# Designing a minibinder for the AP complex sigma subunit

The target is a eukaryotic AP complex sigma subunit.

Target sequence: MMRFMLLFSRQGKVRLQKWFNAIGDKERKKITRELVSLVLSRRPKMCNFLDWKDYKVVYKRYASLFFCCAIEESDNELLALEVIHRFVEILDKYFGSVCELDIIFNFEKAYFILDEFLLAGEIQESSKNKVLRAVENSDALQEENQEAEATRSILEEFGLS

Starting binder sequence: MKGYTAEQILAMIRAKNAETLDVMWEIANGAETGLTREELIELVIRLAKEFFYLKREYRKARQ

The two are predicted to dock like this:
Amino acid sequence: MMRFMLLFSRQGKVRLQKWFNAIGDKERKKITRELVSLVLSRRPKMCNFLDWKDYKVVYKRYASLFFCCAIEESDNELLALEVIHRFVEILDKYFGSVCELDIIFNFEKAYFILDEFLLAGEIQESSKNKVLRAVENSDALQEENQEAEATRSILEEFGLS
Amino acid sequence: MKGYTAEQILAMIRAKNAETLDVMWEIANGAETGLTREELIELVIRLAKEFFYLKREYRKARQ
């Protein structure tokens, strides 16, 4: 089915990644580097589908973010594109016009949303509502601390705290 | 954000997003900023707070 999903910036910085096949970190890094470069080199009017190595690759740009999904050759690339559209819809509902900083400052929440979305496995409205409800329950317990912790975590990552 | 439409607030969010990412990229690549370590910490904290504030105001305006 789906082999992996990547979310990366216009500059090529990977913000989320989910791997479903058993491959090592070295191969993951190689695949990521090559695929990000390939997708970013394509002009905006080019087809959102491409064949790359043993995969069908489906990608779509939303604002400054690129959503990229690799599927098997036997899989339906139009359904994969719809999966990307639904994930973006969920992110937009949760974050309010999602942008790169939303993902950077809330990467654990972004991964939680992705995991809940993929586990639901459906494109129906009821699945989207389930994902949003699960996320909102988590939020109610930690909203104020999350912003302060996200900021501190980023400062620590850059060695400033 | 009295007097601002949701569209205007969204434009501010996008600008703040770009500004903040540029600063973070400069810090990560060791660019000379002319700021002390403490000033850099305060700058990033301020930018993050402003981004979160704008996001909250956008949610209100979109209601």
């Amino acid at each position: 089915m789906m082999r992996f999903m990547l979310l990366f910036s216009r500059q090529g910085k990977v913000r989320l990644q989910k791997w479903f096949n058993a491959i090592g970190d070295k191969e993951r890094k190689k695949i990521t580097r090559e695929l990000v470069s390939l997708v970013l080199s394509r002009r905006p009017k080019m087809c959102n589908f491409l064949d790359w190595k043993d995969y069908k690759v489906v990608y779509k740009r939303y604002a400054s973010l690129f959503f990229c999904c690799a599927i098997e050759e036997s899989d339906n690339e139009l359904l994969a594109l719809e999966v990307i559209h639904r994930f973006v819809e969920i992110l937009d509902k949760y974050f309010g016009s999602v942008c790169e900083l939303d993902i950077i400052f809330n990467f654990e929440k972004a991964y939680f949303i992705l995991d809940e979305f993929l586990l639901a496995g459906e494109i129906q409205e009821s699945s989207k509502n389930k994902v949003l409800r699960a996320v909102e329950n988590s939020d109610a317990l930690q909203e104020e601390n999350q912003e302060a912790e996200a900021t501190r975590s980023i400062l620590e990552e850059f060695g400033l705290s | 954000m009295k007097g601002y439409t949701a569209e205007q607030i969204l434009a501010m969010i996008r600008a703040k997003n770009a500004e903040t990412l540029d600063v973070m990229w400069e810090i990560a690549n060791g660019a000379e900023t002319g700021l002390t370590r403490e000033e850099l910490i305060e700058l990033v904290i301020r930018l993050a707070k402003e981004f979160f504030y704008l996001k909250r105001e956008y949610r209100k305006a979109r209601q």

All structures and binding outcomes here are computed predictions, not measurements.

## Around target Leu101 and Leu160

Binder Phe51, on helix 2, rests against target Cys99, Leu101, Asp102 and Phe105. What does Phe51Tyr do?

Prediction: The substitution is computed to be favorable, and this mutant becomes the working design. Tyr51 still meets Leu101, Asp102 and Phe105, and it adds a hydrogen bond to Asp102. The Cys99 contact goes, as does one between binder Ile27 and target Leu160. The gain probably comes from offering the carboxylate a hydroxyl partner while keeping an aromatic ring against its nonpolar neighbors.

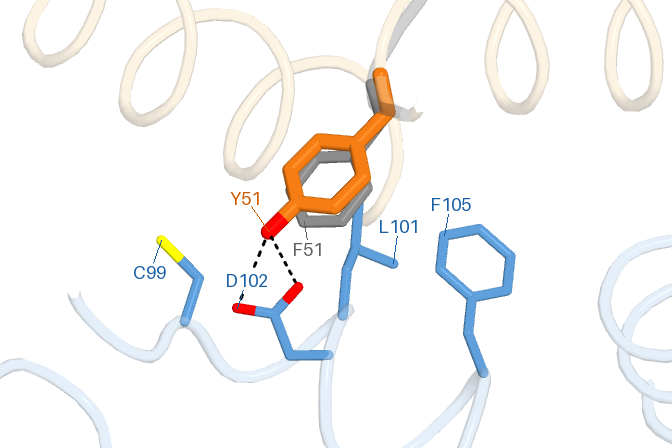
Phe51Tyr, with the old side chain in gray, the new one in orange, and target Cys99, Leu101, Asp102 and Phe105 in blue. Dashes in these pictures mark polar contacts in a single prediction; the text goes by what most predictions agree on, which may be fewer bonds.

On helix 1, binder Asn17 touches target Cys99 and Leu101 and hydrogen-bonds to the Leu101 backbone. How does Asn17Val fare?

Prediction: It is predicted to be severely damaging and is dropped. No reliable binding arrangement emerges. Valine's side chain cannot form hydrogen bonds, so it would likely leave the target backbone without a partner.

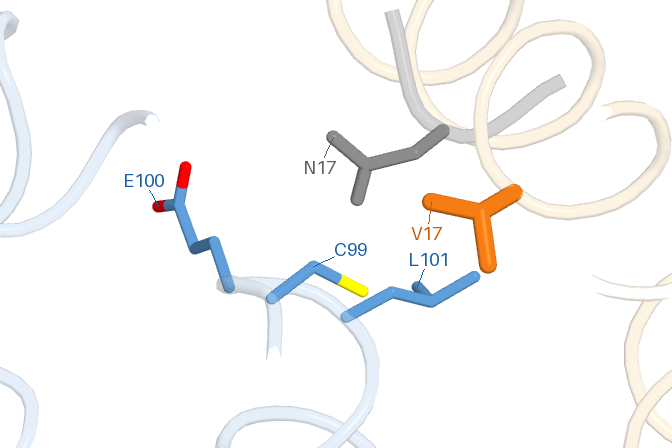
Asn17Val beside target Cys99, Glu100 and Leu101.

Binder Ile41, on helix 2, leans on target Leu160. What is the effect of Ile41Leu?

Prediction: The change is predicted to be tolerated, with no clear gain, so Ile41 stays. Leu41 contacts target Leu155 instead. Elsewhere, binder Arg59 gains a hydrogen bond to the backbone of target Tyr94, and binder Leu10 leaves target Ser97. Exchanging one nonpolar contact for another seems an even trade.

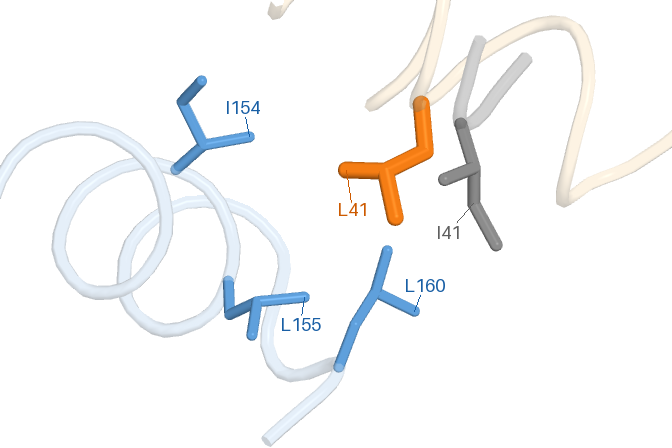
Ile41Leu with target Ile154, Leu155 and Leu160.

Binder Asn17 bonds to the target's Leu101 backbone, while binder Trp25 and Ile41 touch target Gln11 and Leu160, respectively. What happens with Asn17His, Trp25Thr and Ile41Met together?

Prediction: This mutant is computed to be strongly unfavorable and is not kept. His17 still touches target Cys99 and Leu101 but lacks the backbone bond. Thr25 makes no lasting contact, Met41 reaches target Leu155 and Leu160, and binder Leu10 loses target Ser97. The missing bond is a plausible cause, given Asn17Val, though the other substitutions may contribute.

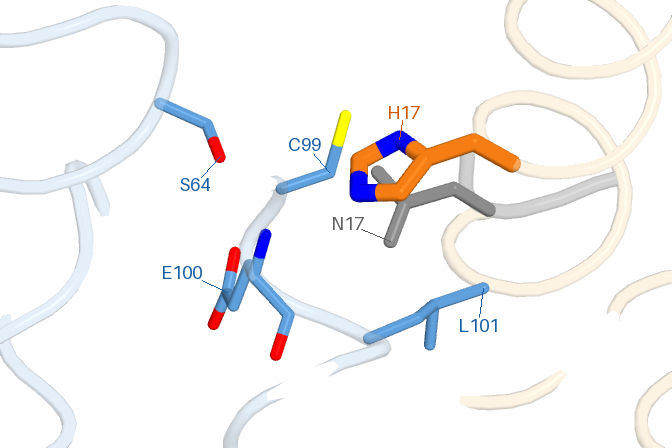
Asn17His near target Ser64, Cys99, Glu100 and Leu101.

## The target stretch from Phe95 to Asp102

Binder Ile13, on helix 1, only grazes target Cys99. What comes of Ile13Val?

Prediction: The shorter side chain is predicted to be advantageous and joins the working design. Val13 touches Cys99 just as lightly, while on the other helix Arg59 gains a hydrogen bond to the backbone of target Phe95. The local contacts do not explain the gain, which may be indirect.

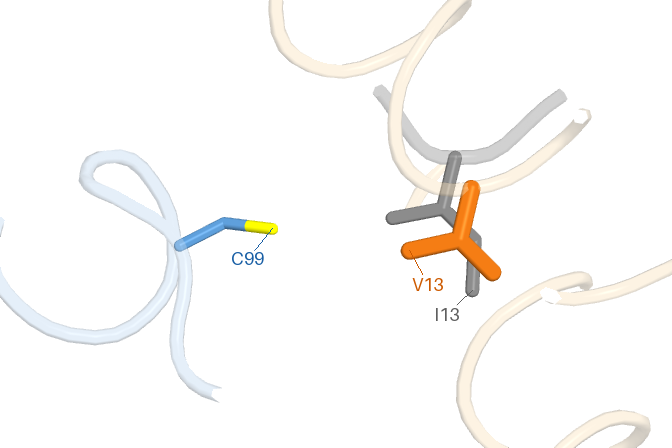
Ile13Val next to target Cys99.

From helix 2, binder Lys55 hydrogen-bonds to the backbone of target Phe95, Gly96 and Ser97 and forms a salt bridge with target Asp102. How does the design respond to Lys55Ser?

Prediction: The result is computed to be highly unfavorable, so Lys55 remains. Ser55 has no persistent target contact, and the binder shifts. Its Arg14 trades a bond to target Ser97 for one to the Gly96 backbone and a salt bridge with Asp102. Binder Asn17 loses its backbone bond, and binder Leu21 parts from target Glu100. Serine is short and uncharged, so it probably cannot replace a lysine that reaches both backbone carbonyls and a carboxylate.

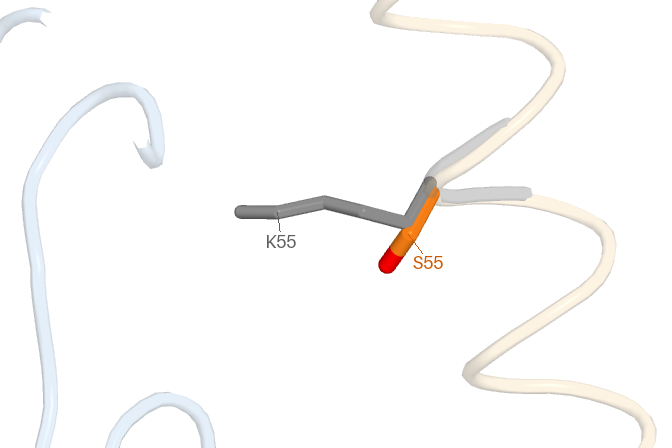
Lys55Ser, with the old binder laid onto the new pose and no target residue near enough to draw.

Binder Asn17 sits against target Cys99 and Leu101, binder Ile27 against target Phe158, and binder Phe52 against target Phe105. What follows from combining Asn17Asp, Ile27Leu and Phe52Ile?

Prediction: Together they are predicted to be tolerated, and the working design is unchanged. Asp17 keeps both the packing and the Leu101 backbone bond, and Leu27 stays on Phe158. Ile52 turns to target Gln146 and Glu147, while binder Tyr51 picks up contact with Phe105. Aspartate resembles asparagine in shape and also offers an oxygen acceptor, which likely preserves the bond.

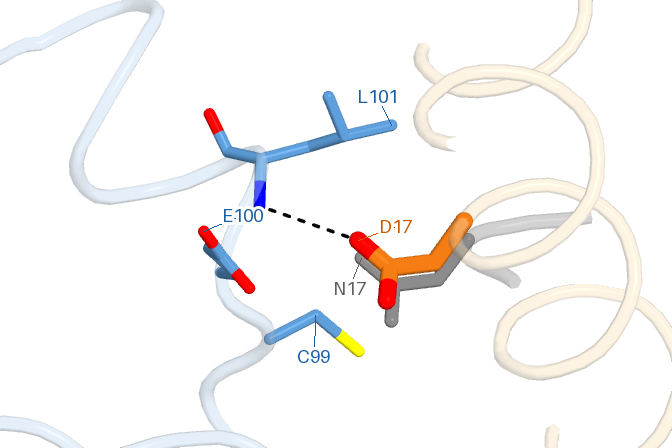
Asn17Asp with target Cys99, Glu100 and Leu101.

What about Asn17Phe, which puts an aromatic ring where the binder's amide meets target Cys99 and the Leu101 backbone?

Prediction: Phenylalanine is predicted to be very damaging, and Asn17 is retained. The complex cannot be modelled with confidence. Valine, histidine and phenylalanine all appear in poor mutants, unlike aspartate, which suggests that the site needs a small, well-placed hydrogen-bond acceptor.

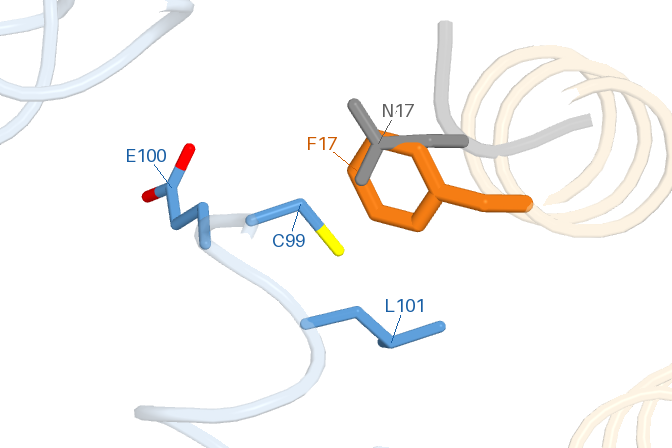
Asn17Phe beside target Cys99, Glu100 and Leu101.

Near the end of helix 2, binder Arg59 hydrogen-bonds to the backbone of target Phe95. What does Arg59His change?

Prediction: The effect is computed to be neutral, and the substitution is not adopted. His59 also bonds to the Phe95 backbone, although binder Arg14 loses its bond to target Ser97. Either side chain apparently serves as a donor here.

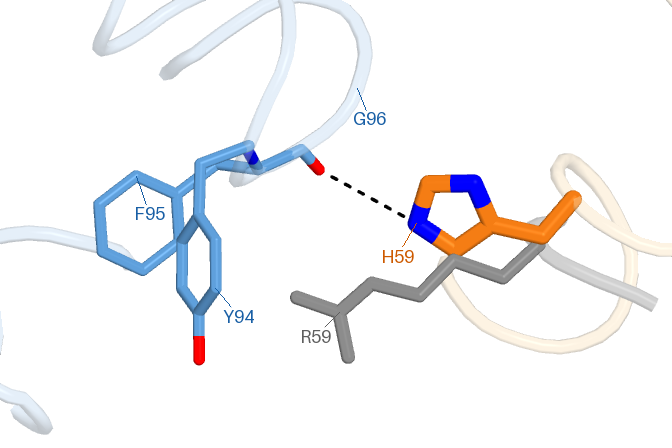
Arg59His near target Tyr94, Phe95 and Gly96.

Binder Arg37 bonds to the target's Phe158 backbone and touches its Leu160. Further along helix 2, Phe52 meets target Phe105, and Lys55 engages target Asp102 and the nearby backbone. How do Arg37Lys, Phe52Ala and Lys55Leu fare together?

Prediction: The combination is computed to be strongly unfavorable and is set aside. It yields no dependable placement on the target. Losing the Lys55 charge is a likely cause, as with Lys55Ser, but the effects of the three substitutions cannot be separated.

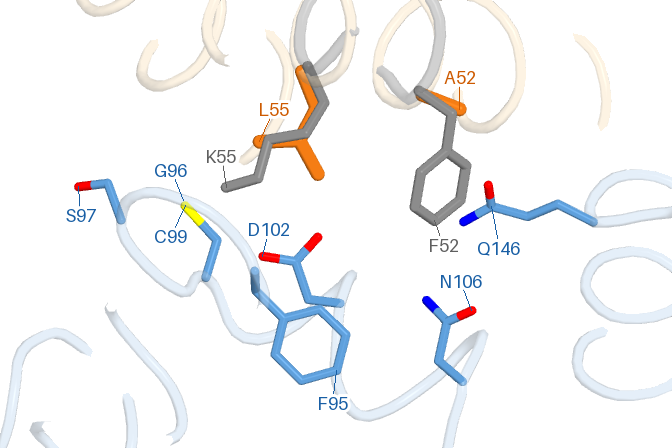
Lys55Leu and Phe52Ala, laid onto the earlier design's pose, with target residues including Phe95, Gly96, Ser97, Asp102 and Gln146.

## The patch at target Phe105, Glu157 and Phe158

Binder Met24, on helix 1, lies across target Phe105, Glu157 and Phe158. What is the outcome of Met24Ile?

Prediction: Isoleucine is predicted to be damaging, so methionine stays. Ile24 keeps Glu157 and Phe158 but misses Phe105, and binder Lys49 loses contact with target Glu147. A shorter, branched side chain probably cannot span the patch as flexible methionine does.

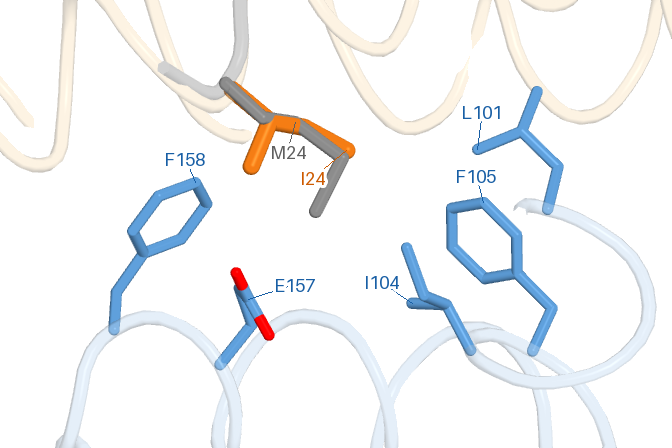
Met24Ile among target Leu101, Ile104, Phe105, Glu157 and Phe158.

How does Met24Val compare with the working design, whose methionine covers that same patch?

Prediction: This mutant is computed to be severely unfavorable and is discarded. No trustworthy complex is obtained. Valine is smaller still than isoleucine, so the larger penalty fits the idea that this position needs reach.

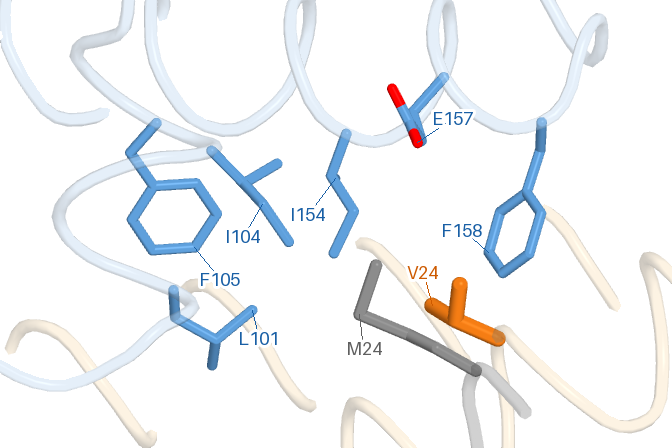
Met24Val with target residues including Phe105, Ile154, Glu157 and Phe158.

## From target Ser97 to Phe105

Binder Leu10, on helix 1, rests on the target's loop residue Ser97. What does Leu10Phe bring?

Prediction: It is predicted to be highly damaging, and Leu10 is kept. The binder's position becomes uncertain, leaving no contacts to explain the result. A rigid ring may be too bulky beside the loop or may disturb the binder's own packing.

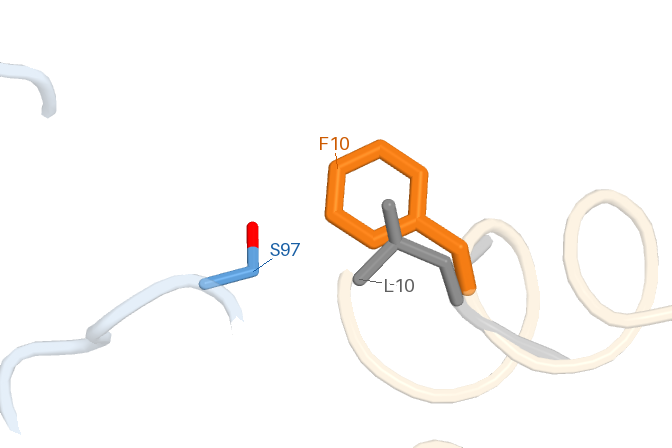
Leu10Phe, laid onto the earlier design's pose, beside target Ser97.

Binder Lys16 brushes target Leu101, binder Leu21 contacts target Glu100 and Leu101, and binder Lys55 links target Asp102 with the nearby backbone. What happens with Lys16Ile, Leu21Lys and Lys55Tyr?

Prediction: The set is computed to be very unfavorable and is not carried forward. No convincing bound structure results. Tyrosine cannot supply the Lys55 salt bridge, and Lys21 would bring a charge next to nonpolar Leu101. Either could be responsible, and Lys16Ile cannot be excluded.

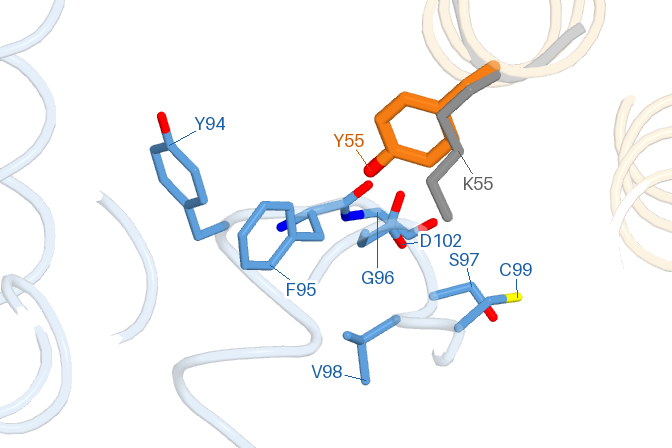
Lys55Tyr, laid onto the earlier design's pose, with target Tyr94 through Cys99 and Asp102.

Binder Leu10 touches target Ser97, binder Met24 spans target Phe105, Glu157 and Phe158, and binder Phe52 also meets Phe105. What is the joint effect of Leu10Arg, Met24Val and Phe52Tyr?

Prediction: They are predicted to be severely damaging, and the working design stands. The mutant cannot be placed reliably. Met24Val has a similar effect alone and may be enough to account for this, so little can be inferred about the other two substitutions.

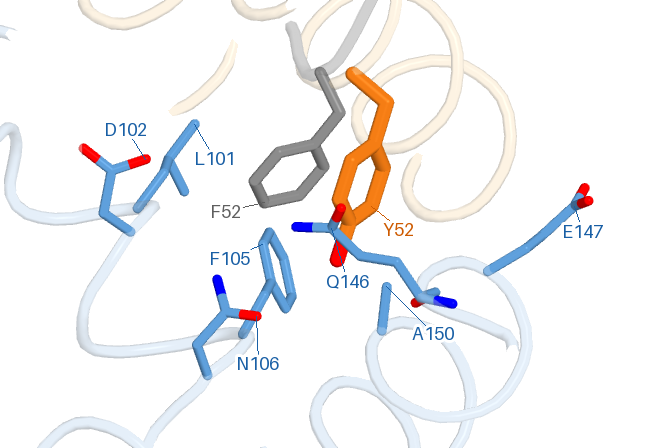
Phe52Tyr, laid onto the earlier design's pose, with target residues including Phe105, Gln146 and Glu147.

Binder Arg14 hydrogen-bonds to target Ser97, binder Glu26 has no consistent target partner, and binder Phe52 lies on target Phe105. How does a mutant with Arg14Lys, Glu26Met and Phe52Val perform?

Prediction: It is predicted to be advantageous, and all three substitutions enter the working design. Lys14 only skims target Ser97 and Cys99, Met26 has no stable contact, and Val52 meets target Gln146 and Glu147. Binder Met24, Tyr51 and Lys55 gain packing against target Ile154, Phe105 and Asp102, respectively, while binder Arg37 loses target Leu160. A smaller residue at binder position 52 may let its neighbors settle closer. However, the neutral mutant containing Phe52Ile shows similar contacts at positions 51 and 52, and no single substitution can be credited.

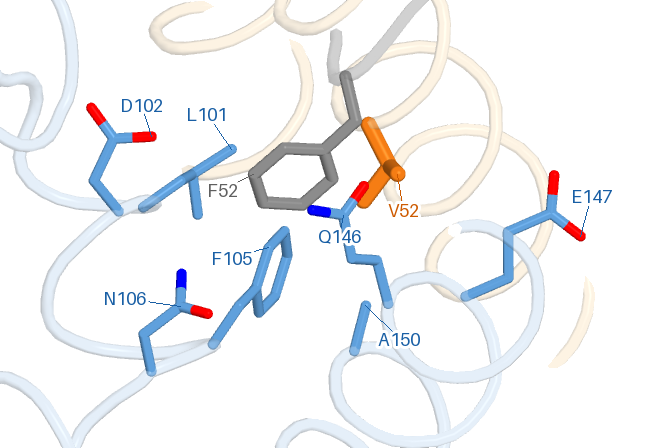
Phe52Val with target residues including Asp102, Phe105, Gln146 and Glu147.

## The whole interface

This working design is the best overall. It carries Ile13Val, Arg14Lys, Glu26Met, Phe51Tyr and Phe52Val, has a confidently modelled interface, and is computed to be far more favorable than the starting binder.

Final binder sequence: MKGYTAEQILAMVKAKNAETLDVMWMIANGAETGLTREELIELVIRLAKEYVYLKREYRKARQ

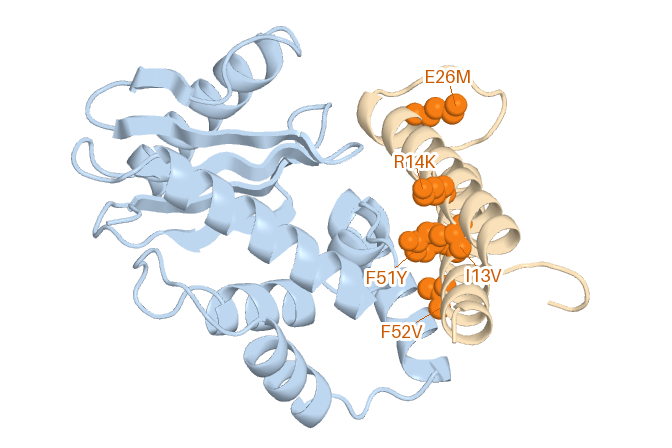
The final complex, with the target in pale blue, the binder in pale orange, and side chains that differ from the start as orange spheres.

The predictions favor precise polar contacts along the target's Gly96 to Asp102 stretch. Binder position 17 suits a small acceptor for the Leu101 backbone: asparagine, or aspartate as tolerated in one combination. Position 55 suits lysine, which joins the loop backbone to Asp102, and position 51 suits tyrosine, which both packs and bonds to Asp102.

Around these, the predictions favor nonpolar side chains of fitting size: a long methionine at binder position 24 against target Ile154, Glu157 and Phe158, and leucine over phenylalanine at position 10. Valine is preferred to isoleucine at 13, while valine at 52 has support only in combination. Positions 41 and 59 accept leucine and histidine, respectively. The changes to avoid, as predicted, are nonpolar or bulky residues at 17, loss of the lysine at 55, short branched residues at 24, and phenylalanine at 10.